Target methyltransferase (Pseudomonadota): MPSVEPAGTALFLKRWLRRPFATGAVVPSGRPLAEAMAATTRAAIDGRPGHVIELGAGTGGVTKALLAAGIAADRLILVERDPEFATFLRRHFNGPRILEGDAARLPRLLADHGIAPIAAVVSSLPLLSLPTDVVNGIVAGAFEALPRGAALVQFTYGPKPPIPRALRERLHLDGAHGKRIWRNVPPAVVWTFTRPAA

Starting nanobody: QLQLVETGGGLVKPGGSLRLSCVVSGFTLSRVWMAWVRQAPGKELEWVSSIFTGDGSSYYEDSVKGRFTISTDNAKNTLYLQMSSLKPEDTAVYYCARPHEGPVDMFYWGQGTQVTVSS

Co-folded model of the target and the binder:
Amino acid sequence: MPSVEPAGTALFLKRWLRRPFATGAVVPSGRPLAEAMAATTRAAIDGRPGHVIELGAGTGGVTKALLAAGIAADRLILVERDPEFATFLRRHFNGPRILEGDAARLPRLLADHGIAPIAAVVSSLPLLSLPTDVVNGIVAGAFEALPRGAALVQFTYGPKPPIPRALRERLHLDGAHGKRIWRNVPPAVVWTFTRPAA
Amino acid sequence: QLQLVETGGGLVKPGGSLRLSCVVSGFTLSRVWMAWVRQAPGKELEWVSSIFTGDGSSYYEDSVKGRFTISTDNAKNTLYLQMSSLKPEDTAVYYCARPHEGPVDMFYWGQGTQVTVSS
């Protein structure tokens, strides 16, 4: 019997539409992207020790895909700023550690909890929709936490890199991307960003 | 409260034109991705076009490229789809959507507007 307190899906349905089982509700269209994010992350961490940090896990769509791709739950750390999403994640996932915190302060958050080393950062955040200073903080913080050669995995709906050129140049990031995932609605591309090894 | 309302659909002959509108409320069209998607009878949901409202970058499914144009009027909080050279296979309910407002496998969309292309 579902309760009002599984806030993630129920909260979105309440905010989005107040229509009983009508059009415009939930569209199950993001699974191919979640799977591609997970596969990309699994490949990027091969041979690397340490934790996988998911930024902006929300209701856990990418989290579920990461676990299904074979990333051990005790390696997975979910960073979620919204207390309702954090509560939802704690109730629905029993292995990953959930840190309630600001992705723009990731290095401090990790240091406060003694979390190292970091094998990858996976971002489910809509970077291009966030203010520029927030994006700068999130990306710079992620690469402060990541060793050289370790990846930030991020998606975009467009053909351009989801990290602005000026920031990529300032942080000396290499970027690579997979093929567009046409099965996803809308189509999306998964990008991997690294700072090259010294 | 987030709301997306599509209008402008109707019956049109092959080769004709329609302009779809989507009025948004509960957020502003400023640095967000917006999309048009469609669903033909008995078919799965199909992506049509996307735009990033921050810089106007727009993208189209191959079968509509050159015939459809997505645009926004941010001052009116309105998204548009200008459709020309319409074909019977464009017949569908068209939805305005805001992807990635929530979980990856969810996004917000309106009630849709019917487009019928028939002789």

The site comprised the target's helical residues Phe12 and Trp16, the Val26–Pro28 strand with adjoining Ser29, a patch including Leu33 and Phe155, and the segments Ser124–Leu130, Tyr157–Lys160 and Arg180–Pro187. All structures and effects on binding were computed, and none was measured. Residues are numbered sequentially along each chain, not by an antibody scheme. Each variant was made from the best nanobody so far, termed the parent; substitutions refer to the binder and their contact partners to the target.

Variant 1 combined R31I and V32Y in CDR1 with H100L in CDR3. The Arg31 backbone had hydrogen-bonded to target Ser129, which Val32 grazed, while His100 had no stable partner. The combination was predicted to impair binding. No reliable pose emerged, so no single substitution could be blamed.

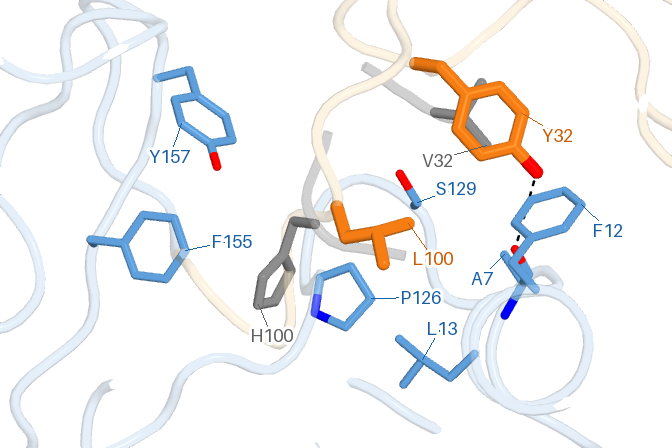
H100L and V32Y near target Pro126, Ser129 and Tyr157, with old side chains gray, new ones orange and target residues blue. In every panel, a dashed line is a polar contact in that particular model; the text goes by what most predictions agree on, which may be fewer bonds.

Variant 2 carried R31K with the CDR3 substitutions D105G and F107L. Arg31 had bonded to target Ser129, Asp105 had rested on Gly30, and Phe107 on Ser29. The modelled interface improved, and this became the parent. Lys31 kept the Ser129 bond and added one to the Leu130 backbone. In a shifted pose, Gly105 and Leu107 formed backbone-to-backbone hydrogen bonds with target Ser29 and Val27, respectively, and Leu107 packed against Val27 and Val185. Binder His100 and Gly102 also bonded to Tyr157. Smaller side chains probably let CDR3 lie along the target strand.

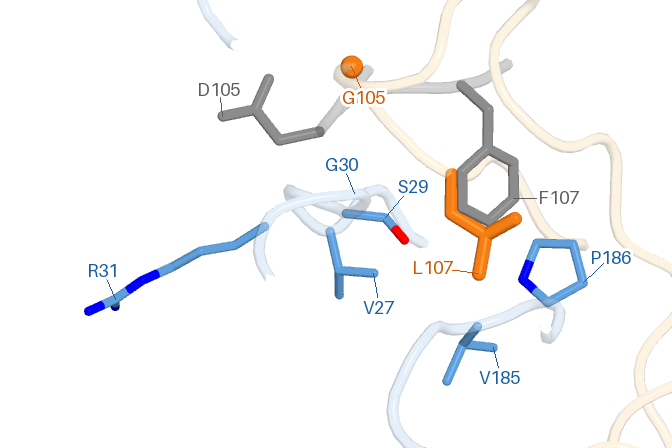
F107L and D105G beside target Val27, Ser29, Gly30 and Val185.

Variant 3 introduced S30D, G105D and L107V. Ser30 in CDR1 had no persistent contact, whereas Gly105 and Leu107 held target Ser29 and Val27. Predicted binding was severely impaired. Asp30 found no partner, Asp105 only brushed the target, and Val107 kept its backbone bond but lost the packing against Val27 and Val185. Valine may have been too short, although its effect was not isolated.

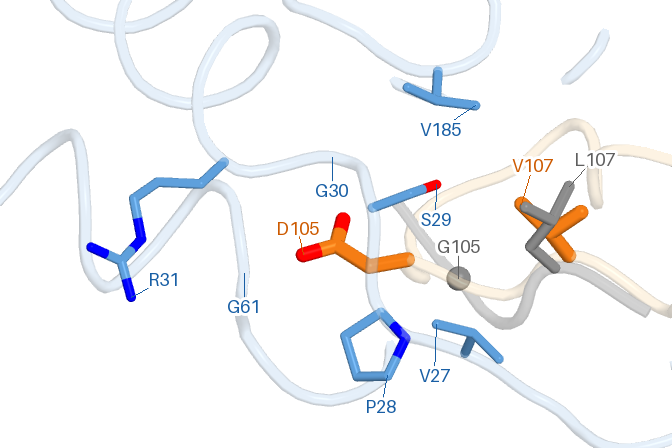
L107V and G105D near target Val27, Ser29 and Val185, with the old binder overlaid on the new pose.

In variant 4, K31F, F52H and Y108H altered a residue in each CDR. Lys31 had bonded to target Ser129 and Leu130, Phe52 had contacted Leu128, and Tyr108 had contacted Val26. The modelled interface deteriorated sharply. The binder could not be placed with confidence, leaving the cause unresolved.

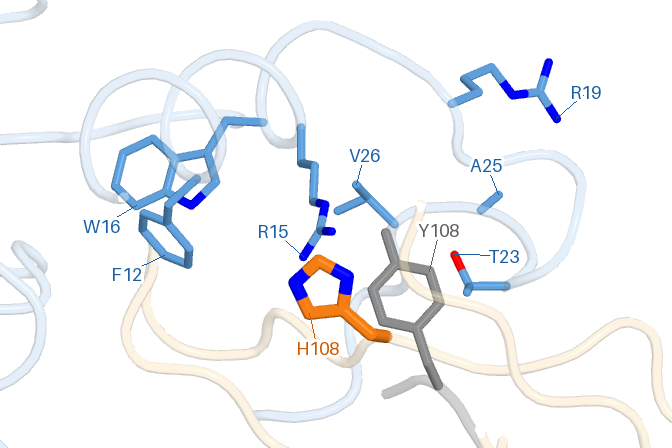
Y108H near target Phe12, Trp16 and Val26.

Variant 5 contained G105D alone, replacing the glycine paired with the target Ser29 backbone. This was predicted to impair binding. Asp105 lay against Gly30 instead, the pose moved, and the bonds from binder His100 and Gly102 to Tyr157 disappeared. Glycine therefore probably contributed to the gain in variant 2 by permitting close backbone approach.

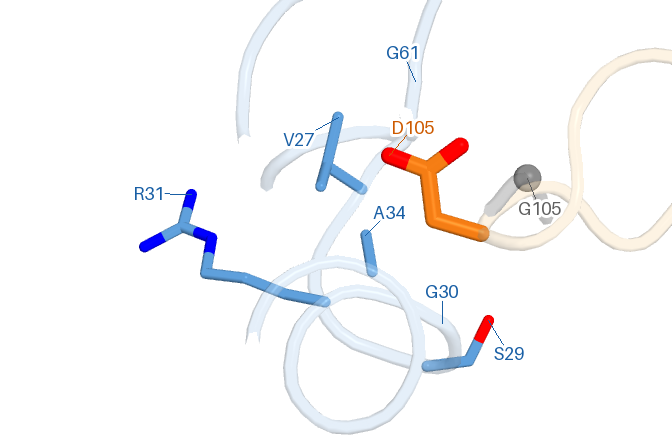
G105D beside target Ser29 and Gly30.

Variant 6 brought together E101T, V104W and Y108R in CDR3. Glu101 had touched target Pro126, Val104 had touched Gly30 and Gly61, and Tyr108 had touched Val26. A large loss of binding was predicted. Without a dependable pose, there were no contacts to explain it.

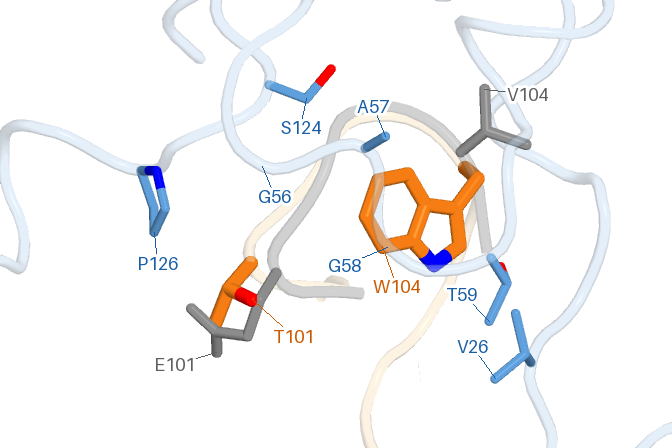
V104W and E101T near target Gly58, Thr59 and Pro126.

Variant 7 isolated E101T, at the contact with target Pro126. The modelled interface deteriorated markedly. Thr101 scarcely reached Pro126, binder His100 lost its bond to Tyr157, and Leu107 no longer packed against Val27. A short, branched residue may have disturbed the loop, and this substitution could have sufficed to undermine variant 6.

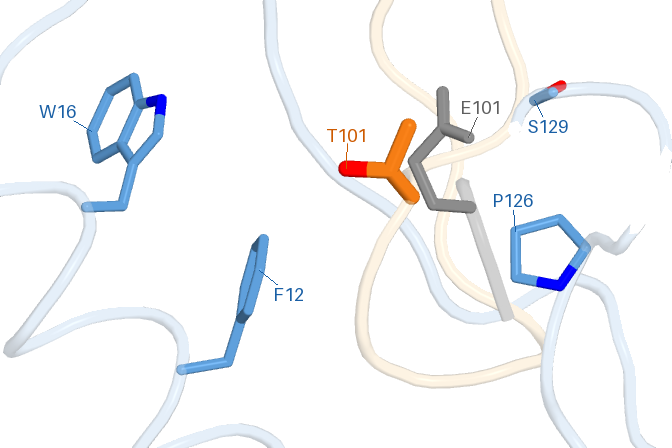
E101T with target Pro126 and Ser129.

In variant 8, G102L replaced a CDR3 glycine whose backbone bonded to target Tyr157. Binding was predicted to weaken. Leu102 packed against Ser124, but the pose shifted, sacrificing that bond and the one between binder Gly105 and Ser29. The added bulk apparently displaced the loop.

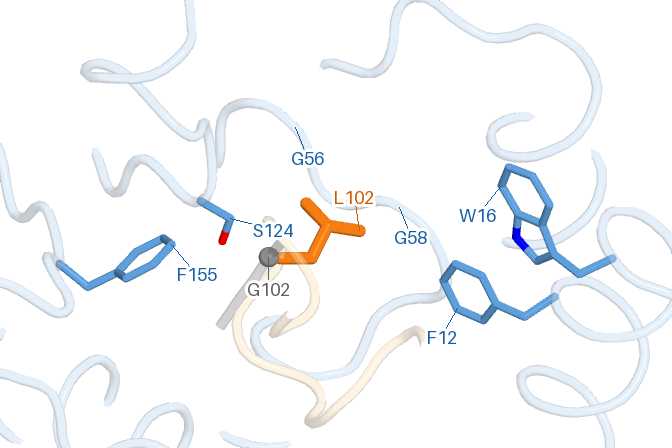
G102L near target Ser124 and Phe155.

Variant 9 made the CDR2 substitution F52D, where phenylalanine had leaned on target Leu128. It was predicted to impair binding greatly. No credible pose remained, plausibly because a small, charged carboxylate is a poor replacement for an aromatic ring against leucine.

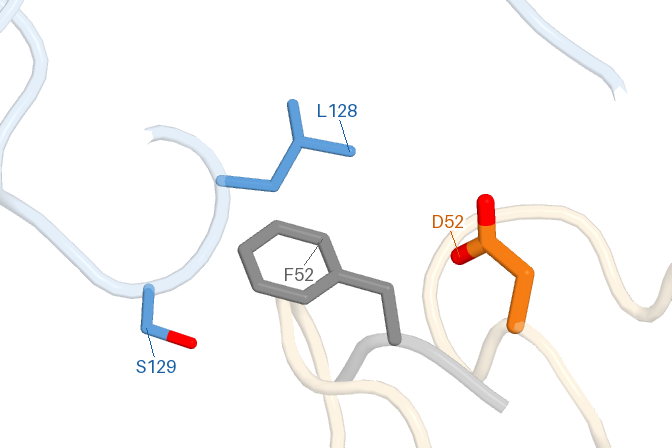
F52D beside target Leu128 and Ser129.

L107W, in variant 10, changed the leucine that bonded to target Val27 and packed against Val27 and Val185. The modelled interface deteriorated. Trp107 contacted Tyr157 and Pro186 in an altered pose, the strand bond was lost, and binder Pro99 left Pro186. The indole was probably too large for the space leucine had occupied.

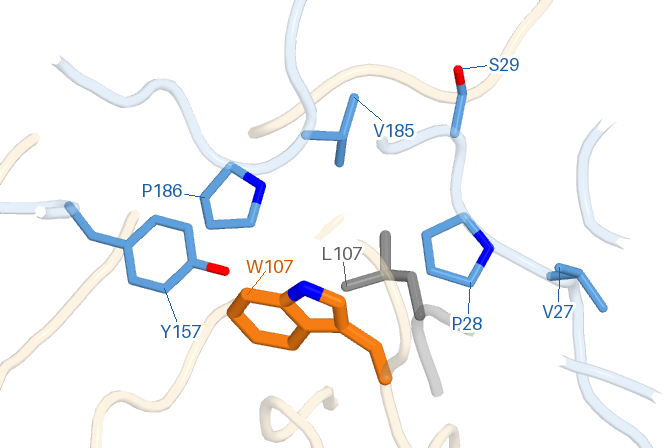
L107W among target Val27, Tyr157, Val185 and Pro186.

Variant 11, E101A, shortened the side chain lying against target Pro126. The prediction was for impaired binding. Ala101 retained that contact, but binder His100 lost its Tyr157 bond and Met106 withdrew from Val27 and Pro28. Touching Pro126 thus seemed to be only part of the glutamate's role.

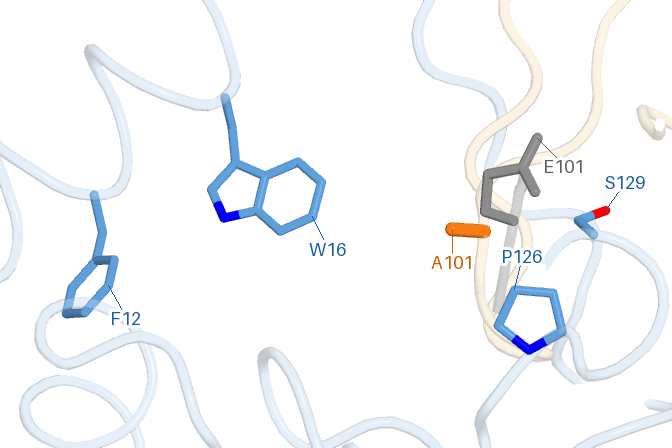
E101A with target Pro126 and Ser129.

Variant 12 carried P103V, at a CDR3 proline nestled among target Leu33, Met37, Val62, Ser124 and Phe155. The substitution was predicted to improve binding and was carried forward. Val103 only skimmed Thr59 and Phe85, but neighbouring Val104 took over the packing against Leu33, Val62 and Phe155. Removing the proline's constraint may have let Val104 fit this hydrophobic patch, outweighing the loss of the bonds from binder His100 and Gly102 to Tyr157.

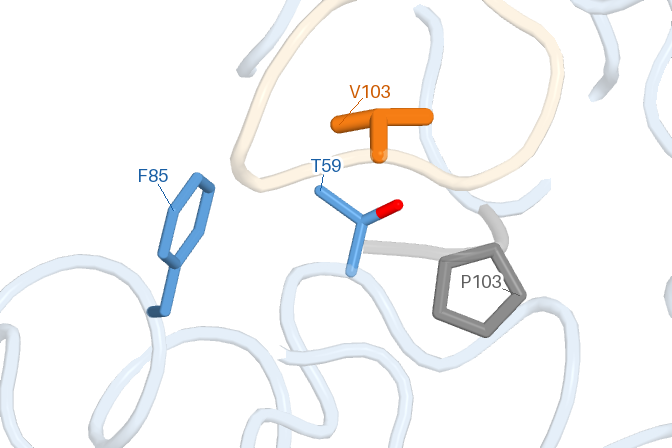
P103V near target Thr59 and Phe85, with the old binder overlaid on the new pose.

Variant 13 combined A35T in CDR1 with M106D and Y108E in CDR3. Ala35 had grazed target Pro186, Met106 had packed against Phe12, Val26 and Pro28, and Tyr108 lacked a steady partner in this parent. Predicted binding was essentially unchanged, and the parent was retained. Thr35 still grazed Pro186, Asp106 merely brushed Trp16, and Glu108 formed a salt bridge with Arg18. That bridge may have offset the lost methionine packing and Ser29 bond in the shifted pose.

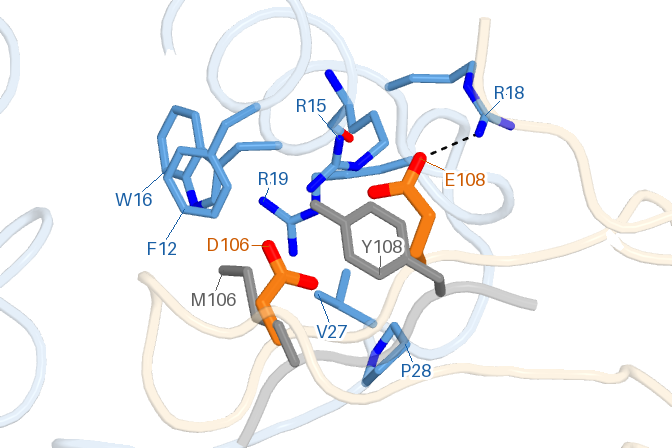
M106D and Y108E near target Phe12, Trp16 and Arg18.

In variant 14, E101I put a hydrophobic residue at the contact with target Pro126. The modelled interface deteriorated. Ile101 packed against Pro126 and Glu5, yet binder Gly105 lost its bond to Ser29. Since threonine, alanine and isoleucine all fell short, glutamate's charge or its influence on loop shape may have mattered, although no charged partner was evident.

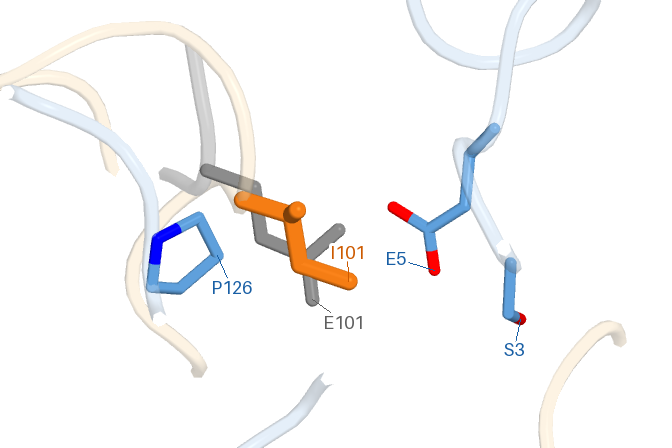
E101I beside target Ser3, Glu5 and Pro126.

Variant 15 introduced Y59M in CDR2. Tyr59 had packed against target Tyr157, Gly158 and Arg180, and hydrogen-bonded to Arg180 and the backbones of Tyr157 and Pro187. Binding was predicted to improve, and the substitution was kept. Met59 gave up those bonds and packed against Gly158, Pro159 and Arg180. Its flexible chain may have fitted the surface better, but the contacts alone did not explain the gain.

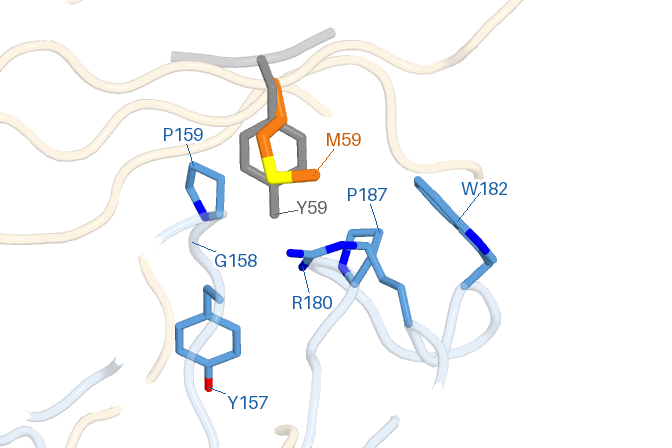
Y59M among target Gly158, Pro159 and Arg180.

Variant 15 was the best design overall, carrying R31K, Y59M, P103V, D105G and F107L. Its interface was modelled with confidence, and it was predicted to bind far better than the starting nanobody.

Final sequence: QLQLVETGGGLVKPGGSLRLSCVVSGFTLSKVWMAWVRQAPGKELEWVSSIFTGDGSSMYEDSVKGRFTISTDNAKNTLYLQMSSLKPEDTAVYYCARPHEGVVGMLYWGQGTQVTVSS

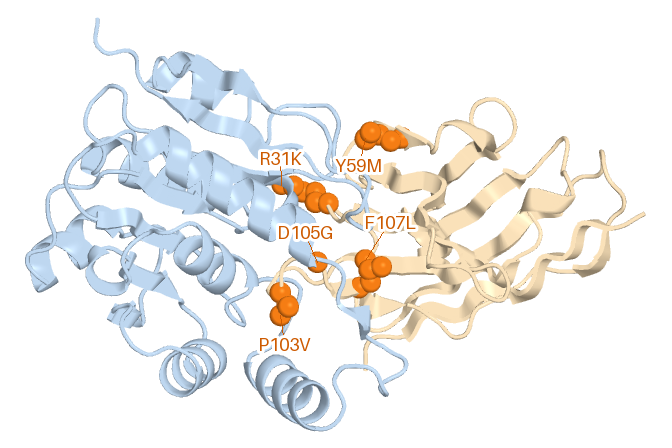
The final complex, with the target pale blue, the binder pale orange and side chains that differ from the start as orange spheres.

The predictions favored a CDR3 lying close to the target strand, with glycine at binder position 105 beside Ser29 and leucine at 107 against Val185. They also favored glutamate at 101 against Pro126, glycine at 102, and valines at 103 and 104, which in the final model contacted Phe12 and Phe85, and Leu33 and Phe155, respectively. Outside CDR3, the preferred binder placed Phe52 on Leu128, Met59 on Gly158 and Pro159, and Lys31 beside Ser129 and Leu130, although lysine's contribution was never isolated. Binder Trp33, Trp47 and Pro99 supplied packing around target Tyr157 and Pro186 but were not varied. The changes to avoid, according to the predictions, were aspartate at 52 or 105, added bulk at 102 or 107, and the tested uncharged replacements of Glu101.